Substitutions in a minibinder against a Chitinibacteraceae transposase

Target, from the Chitinibacteraceae protein annotated "Transposase and inactivated derivatives": MMPPFTLLQLVVEPVDMRLGIEGLSTKIHASLQHSPLEGAAYAFRNQRSNRLKVLLWDRSGVWLAQRRLHHGRFVWPQAGDALFTLDAAQWQWLVSGVDWQRLSPPPLPEYAY

Starting binder, 63 residues: ELTFLEAMELIWEAARRIVGDGELRQVEFEAELDHARLRVKFIDADGDEREVERTLYFRLEEQ

Here is the predicted structure of the unmutated complex.
Amino acid sequence: MMPPFTLLQLVVEPVDMRLGIEGLSTKIHASLQHSPLEGAAYAFRNQRSNRLKVLLWDRSGVWLAQRRLHHGRFVWPQAGDALFTLDAAQWQWLVSGVDWQRLSPPPLPEYAY
Amino acid sequence: ELTFLEAMELIWEAARRIVGDGELRQVEFEAELDHARLRVKFIDADGDEREVERTLYFRLEEQ
Repeated sequence: MMPPFTLLQLVVEPVDMRLGIEGLSTKIHASLQHSPLEGAAYAFRNQRSNRLKVLLWDRSGVWLAQRRLHHGRFVWPQAGDALFTLDAAQWQWLVSGVDWQRLSPPPLPEYAY
Repeated sequence: ELTFLEAMELIWEAARRIVGDGELRQVEFEAELDHARLRVKFIDADGDEREVERTLYFRLEEQ
């Protein structure tokens, strides 16, 4: 069973898919001004949004998972903060290539506060 | 046929079996429709760095 992760974050800006674990970790450090959180997964996309890389760092080591869509694109937030946090359902839909933004509401809408 | 998340589970289990009683350092995999390539880096029981590559065959569900 995969190590559990308590937090999944999308890196909003596209990255060069030639980057490996070290390059992606450097981008996280540069963007966040702190180290990646243990138990967090960080997802990256290329400019075309047809490639996905997921970096997971935990006490047992570093994981890098990669997928390419043959059709369609991963749905990705376009603007805002450098990171966008997903819940577990949104994650399942994202990696399946589903438009998770249409199927689930964003975290509490702005007019709810 | 497997979802991508199910494939990640299989890959994780394969990586742990490759590492055995060693210390896992890194797992990379790239999933395609009919296989995944897996690369595992670890420290073996003697303290030496090892790298193992495997291909696992399965079929992913399409989008």

The site centers on the target strand carrying V62, W63, L64, A65 and Q66, which pairs with the binder's first strand. The binder's first helix lies against the target's N-terminus and its helical residues W91, Q92 and V95. All structures and binding outcomes here come from computational prediction, and none is measured. Each trial is compared with the template, the best design so far.

Trial 1 makes M8E, L24Q and V27F, together predicted to reduce affinity. In the template, M8 touches target M2, while L24 and V27 lie against target W63. The variant cannot be placed reliably. Polar groups on this nonpolar surface could be responsible, as could the added bulk at 27.

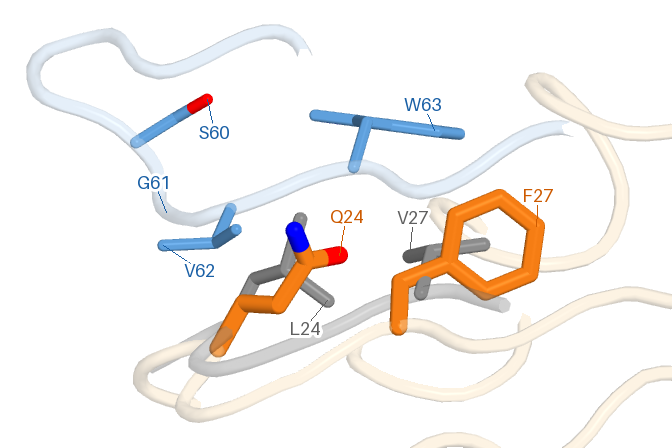
V27F and L24Q, overlaid on the earlier pose near target S60 to W63, with old side chains gray, new ones orange and the target blue. Each close-up shows one of several predicted models, with close polar atoms joined by dashes; the description keeps to bonds found in a majority of the models.

Trial 2 makes L38M and E61R, which enhance predicted affinity. Position 38, in the second strand, has no persistent target contact either way. E61 only grazes target R67, whereas R61 forms a backbone hydrogen bond to it. Binder Q63 also bonds to the target H71 backbone, and F4 gains target A65 and Q66. The C-terminal tail may be better seated, though neither substitution is tested alone. Both enter the template.

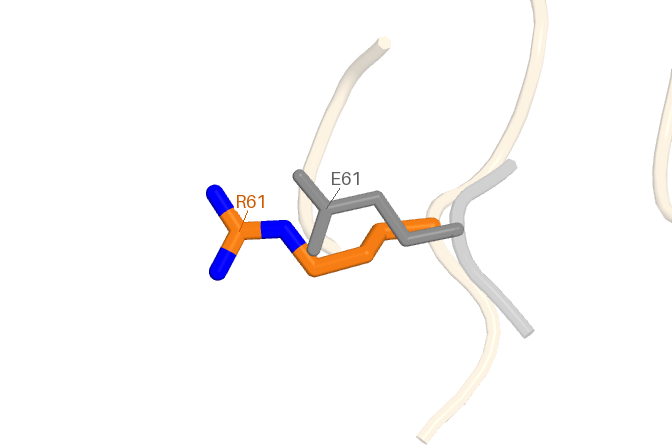
E61R, with no target residue near enough to draw.

Trial 3 makes M8W, W12E and L24M, and the predicted change in binding is a large increase. M8 reaches only target M2, but W8 lies against target V54, W63 and A65. E12 keeps only W63 of the old tryptophan's partners, and M24 retains target S60 while leaving W63. A large ring at 8 plausibly fills the nonpolar space between binder helix and target sheet. All three carry forward.

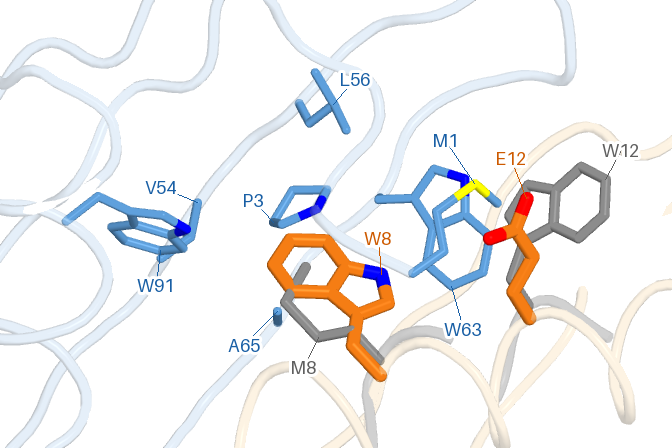
W12E and M8W among target M1, P3, V54, W63 and A65.

Trial 4 brings E9D, I11K and R25Q, which are predicted to hurt binding badly. In the template, E9 touches target M1, I11 brushes target W63, and R25 pairs with the target V62 backbone. No dependable complex emerges. Lysine may be poorly accommodated beside W63, but the cause is unresolved.

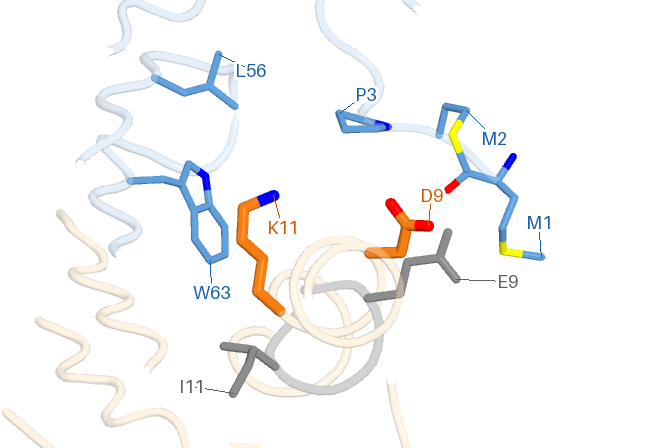
E9D and I11K near target M1, M2, P3 and W63.

In trial 5, with W8M and M24L in place, predicted binding falls sharply. L24 regains target W63, but M8 gives up target V54, W63 and A65 for M2 alone, and binder F29 loses W63. This suggests that the tryptophan supplies much of the gain in trial 3, although position 24 changes too.

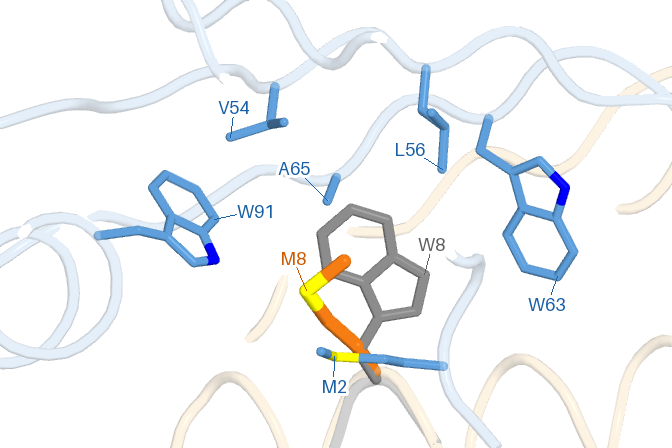
W8M near target M2, V54, W63 and A65.

In trial 6, with L2V and Q63N, predicted affinity holds steady. Binder position 2 stays clear of the target. Q63, which touches target G97 in this template, becomes an asparagine that hydrogen-bonds to the backbone of target S96 and G97. These bonds at the tail's tip bring no evident net benefit, and the template stays.

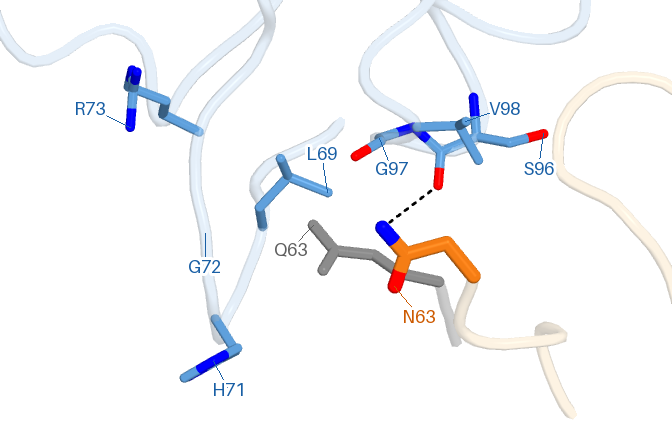
Q63N near target H71, S96 and G97.

Trial 7 makes L5A, V27G and A31V, a strongly affinity-reducing combination in the model. Alanine loses the hold of L5 on target M2, W91 and V95. Positions 27 and 31 keep their strand hydrogen bonds, but G27 no longer covers target W63, and binder W8 also leaves it. Backbone pairing seems insufficient without nonpolar side chains around it.

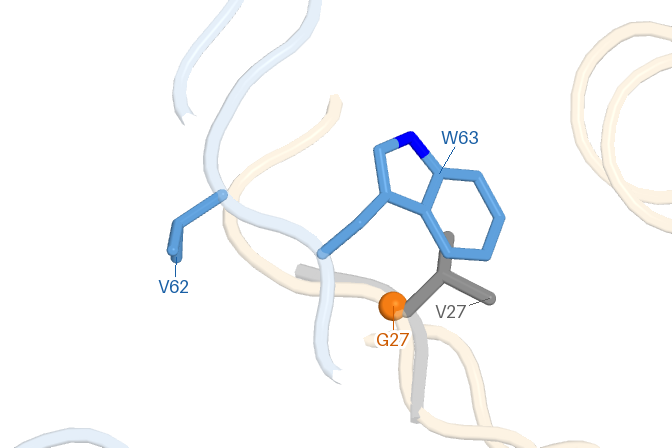
V27G beside target V62 and W63.

Trial 8 makes E12Y alone, which enhances predicted affinity. E12 touches only target W63, while Y12 also reaches target M1 and M2. Binder W8 gains M2, and E13 hydrogen-bonds to the M1 backbone. An aromatic ring probably suits these methionines and the tryptophan better than a carboxylate does, drawing the target's N-terminus against the helix. Y12 joins the template.

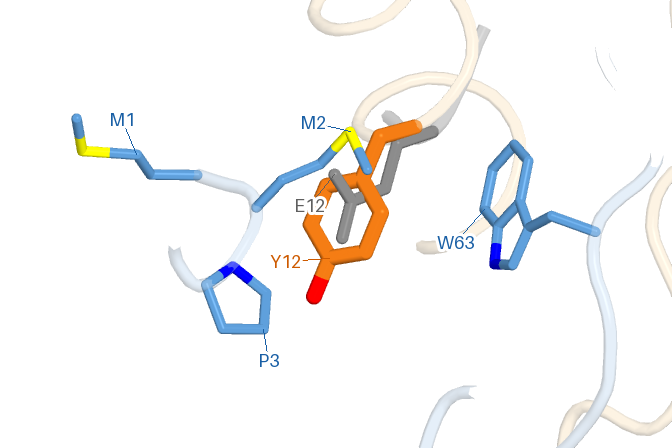
E12Y with target M1, M2, P3 and W63.

Trial 9 makes F4L and Q26K, and the computed change in binding is a large decrease. In the template, F4 nestles among target A65, Q66, R67 and V95, and Q26 touches target I21. The variant has no trustworthy placement, so contacts cannot distinguish the loss of the ring from the added charge.

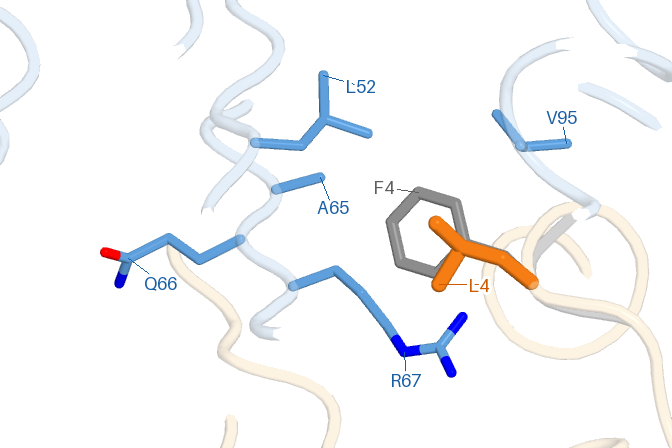
F4L near target A65, Q66, R67 and V95.

Trial 10 tests V27K, which is predicted to hurt binding. Lysine keeps the strand pairing and the contact with target W63, and adds a salt bridge to target D58 and a hydrogen bond to target S60. However, binder F4 loses target A65, and E28 loses target I21. Valine's compact, strand-favoring side chain may seat the interface better, outweighing the new polar contacts.

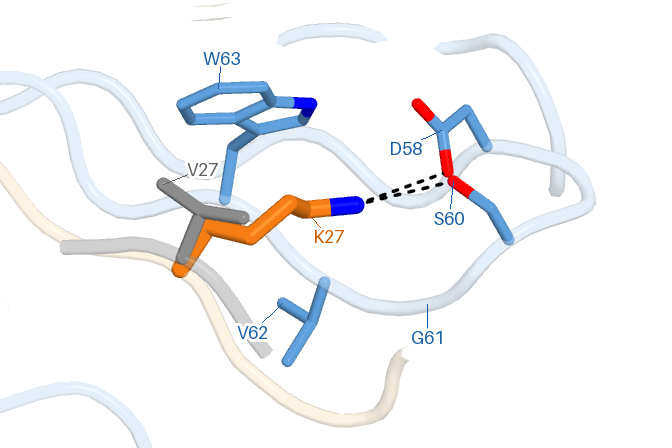
V27K with target D58, S60, V62 and W63.

In trial 11, with R25K and E30V in place, predicted binding stays level. K25 preserves the positive charge and the backbone pairing with target V62. V30 still touches target Q66 but loses the salt bridge to target R51, which therefore looks dispensable. The template is unchanged.

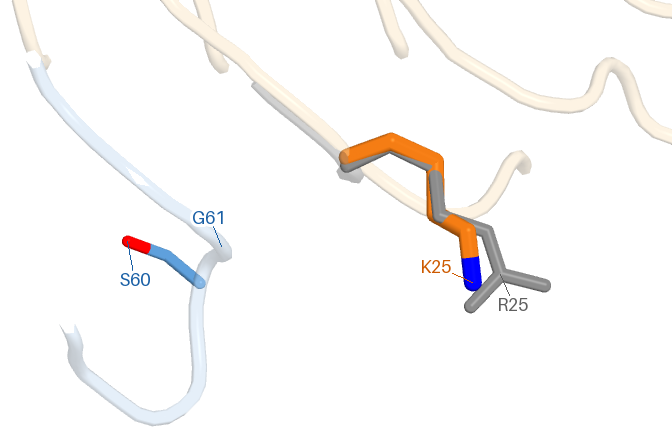
R25K near target S60 and G61.

In trial 12, with F4Y and R61Y, predicted affinity declines. Y4 hydrogen-bonds to the target Q66 backbone and keeps target R67 and V95, but loses A65. Y61 gives up the backbone bond to R67, while binder L60 and Q63 lose their contacts with target R67 and H71. Either a displaced ring at 4 or a loosened tail could explain the decline.

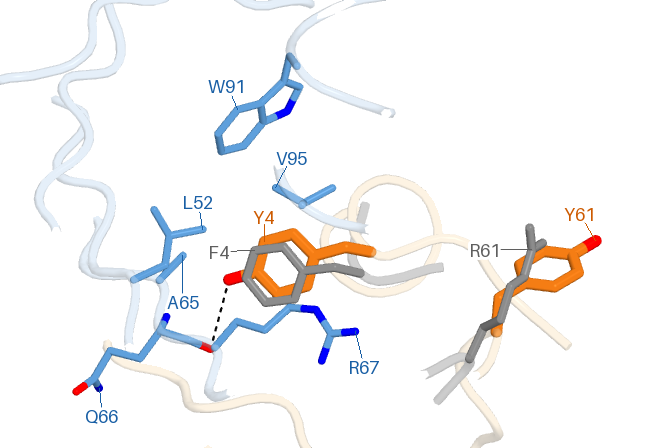
F4Y and R61Y around target A65, Q66, R67 and V95.

Trial 13 makes M24L and Q63N, an affinity-neutral pair by prediction. L24 only skims target S60, G61 and W63, where M24 rests against S60. N63 loses the bond to target H71 and merely brushes target S96. The template stays, and this tolerance of leucine points more firmly to W8M as the cause of the loss in trial 5.

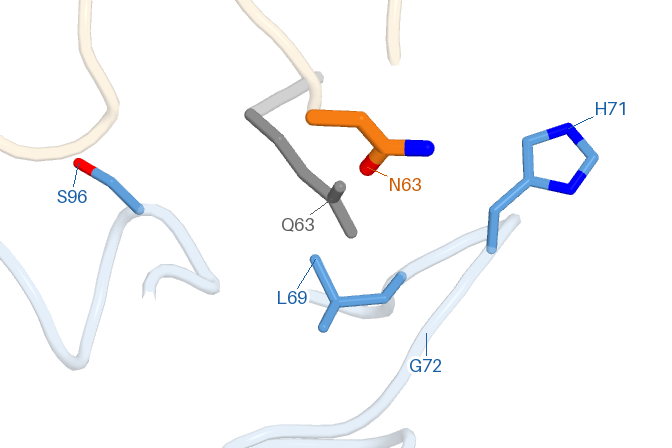
Q63N near target H71, G72 and S96.

Trial 14 makes F4L and R25E, which greatly reduce predicted affinity. Of the phenylalanine's target partners, L4 retains only V95, and binder L5 loses that residue. E25 still pairs with target V62 despite the charge reversal. Both F4L variants fare badly, suggesting that a ring is needed to span this patch, although neither isolates the substitution.

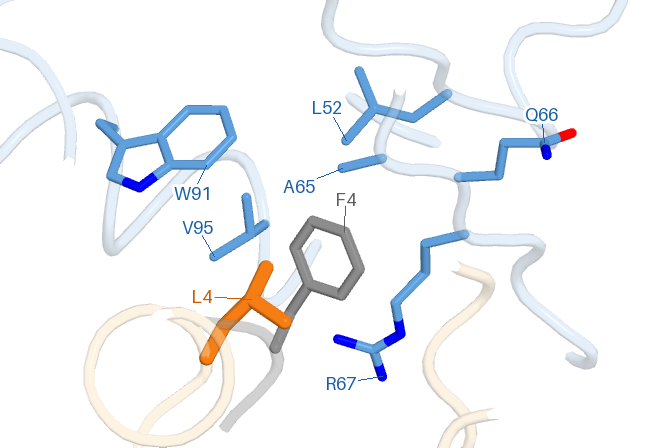
F4L with target A65, R67, W91 and V95.

Trial 15 makes E9F and M24S, and the modelled change in binding is a large decrease. F9 touches target M2 but loses both target M1 and the glutamate's hydrogen bond to the M2 backbone. Binder Y12 also loses M1, while S24 still meets target S60. A less secure target N-terminus is a plausible cause.

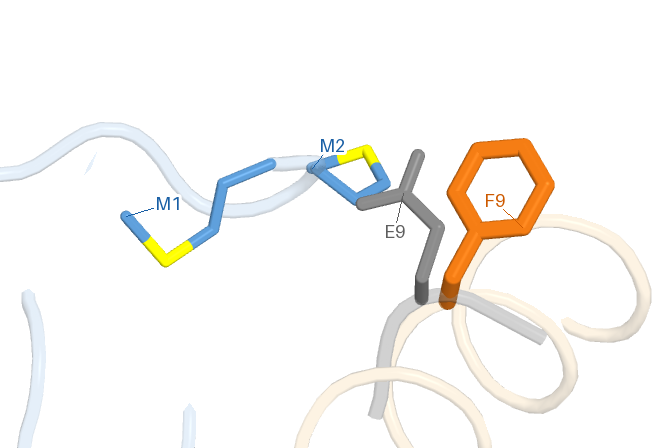
E9F beside target M1 and M2.

Trial 16 brings Y12M, M24E and E28W, which are expected to hurt binding badly. M12 keeps target W63 but trades target M1 and M2 for P4. E24 hardly reaches target S60, and W28 meets the same target I21 and L64 as the glutamate. Binder F4 and L5 also lose contacts, so the whole helix may have shifted.

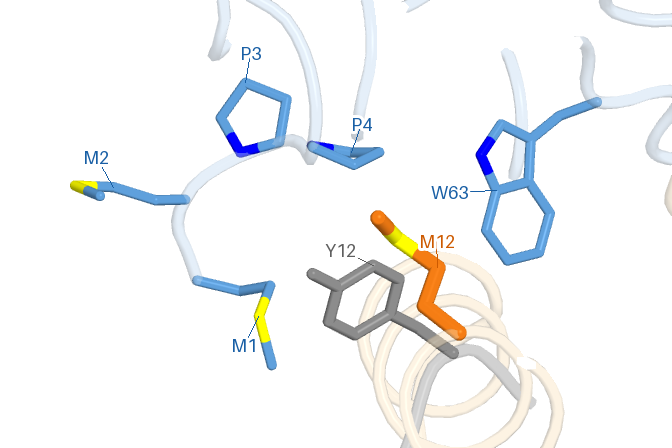
Y12M near target M1, M2, P4 and W63.

In trial 17, with E9W, R25S and Q26A in place, predicted binding falls. W9 touches target M1 but loses M2 and its hydrogen bond, and binder E13 loses its bond to M1. S25 keeps the strand pairing, while A26 scarcely reaches target I21. As in trial 15, a ring at 9 appears unable to replace the glutamate's hold on the target backbone.

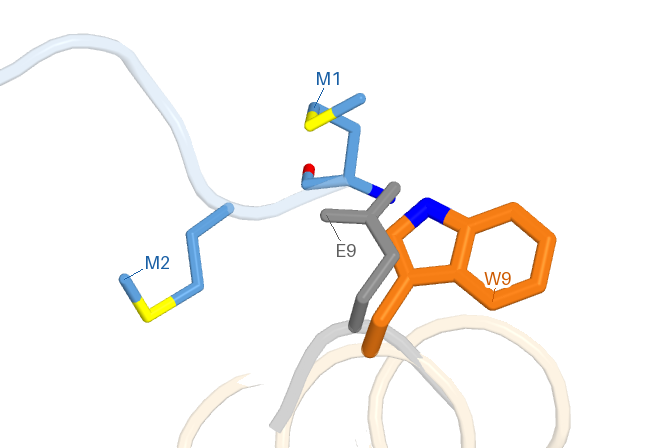
E9W beside target M1 and M2.

The best design overall is the template from trial 8, carrying M8W, W12Y, L24M, L38M and E61R. It is predicted to bind far better than the start, with a confidently modelled interface.

Final binder: ELTFLEAWELIYEAARRIVGDGEMRQVEFEAELDHARMRVKFIDADGDEREVERTLYFRLREQ

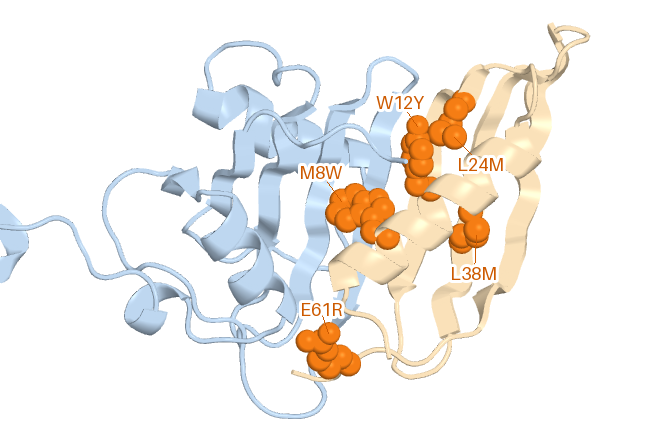
The final complex, with the target pale blue, the binder pale orange and side chains that differ from the start as orange spheres.

Against this target, the predictions favor a binder strand paired with target V62, L64 and Q66, backed by a helix that covers the neighboring nonpolar surface. The helix does best with phenylalanine at 4 between target A65 and V95, leucine at 5 against target W91, and tryptophan at 8 over target V54, W63 and A65. Tyrosine at 12 and a hydrogen-bonding glutamate at 9 appear to secure the target's N-terminus. Valine suits 27 beside target W63, and the tail is favored with R61 along target R67.

The predictions tolerate modest changes at binder positions 2, 24, 25, 30 and 63, though every variant lacking a positive charge at 25 fares worse. They disfavor smaller side chains at 4, 5 and 8, rings at 9, and lysine or glycine at 27, with most of this evidence coming from combined substitutions. Extra salt bridges and hydrogen bonds are not favored when they cost nonpolar contact elsewhere.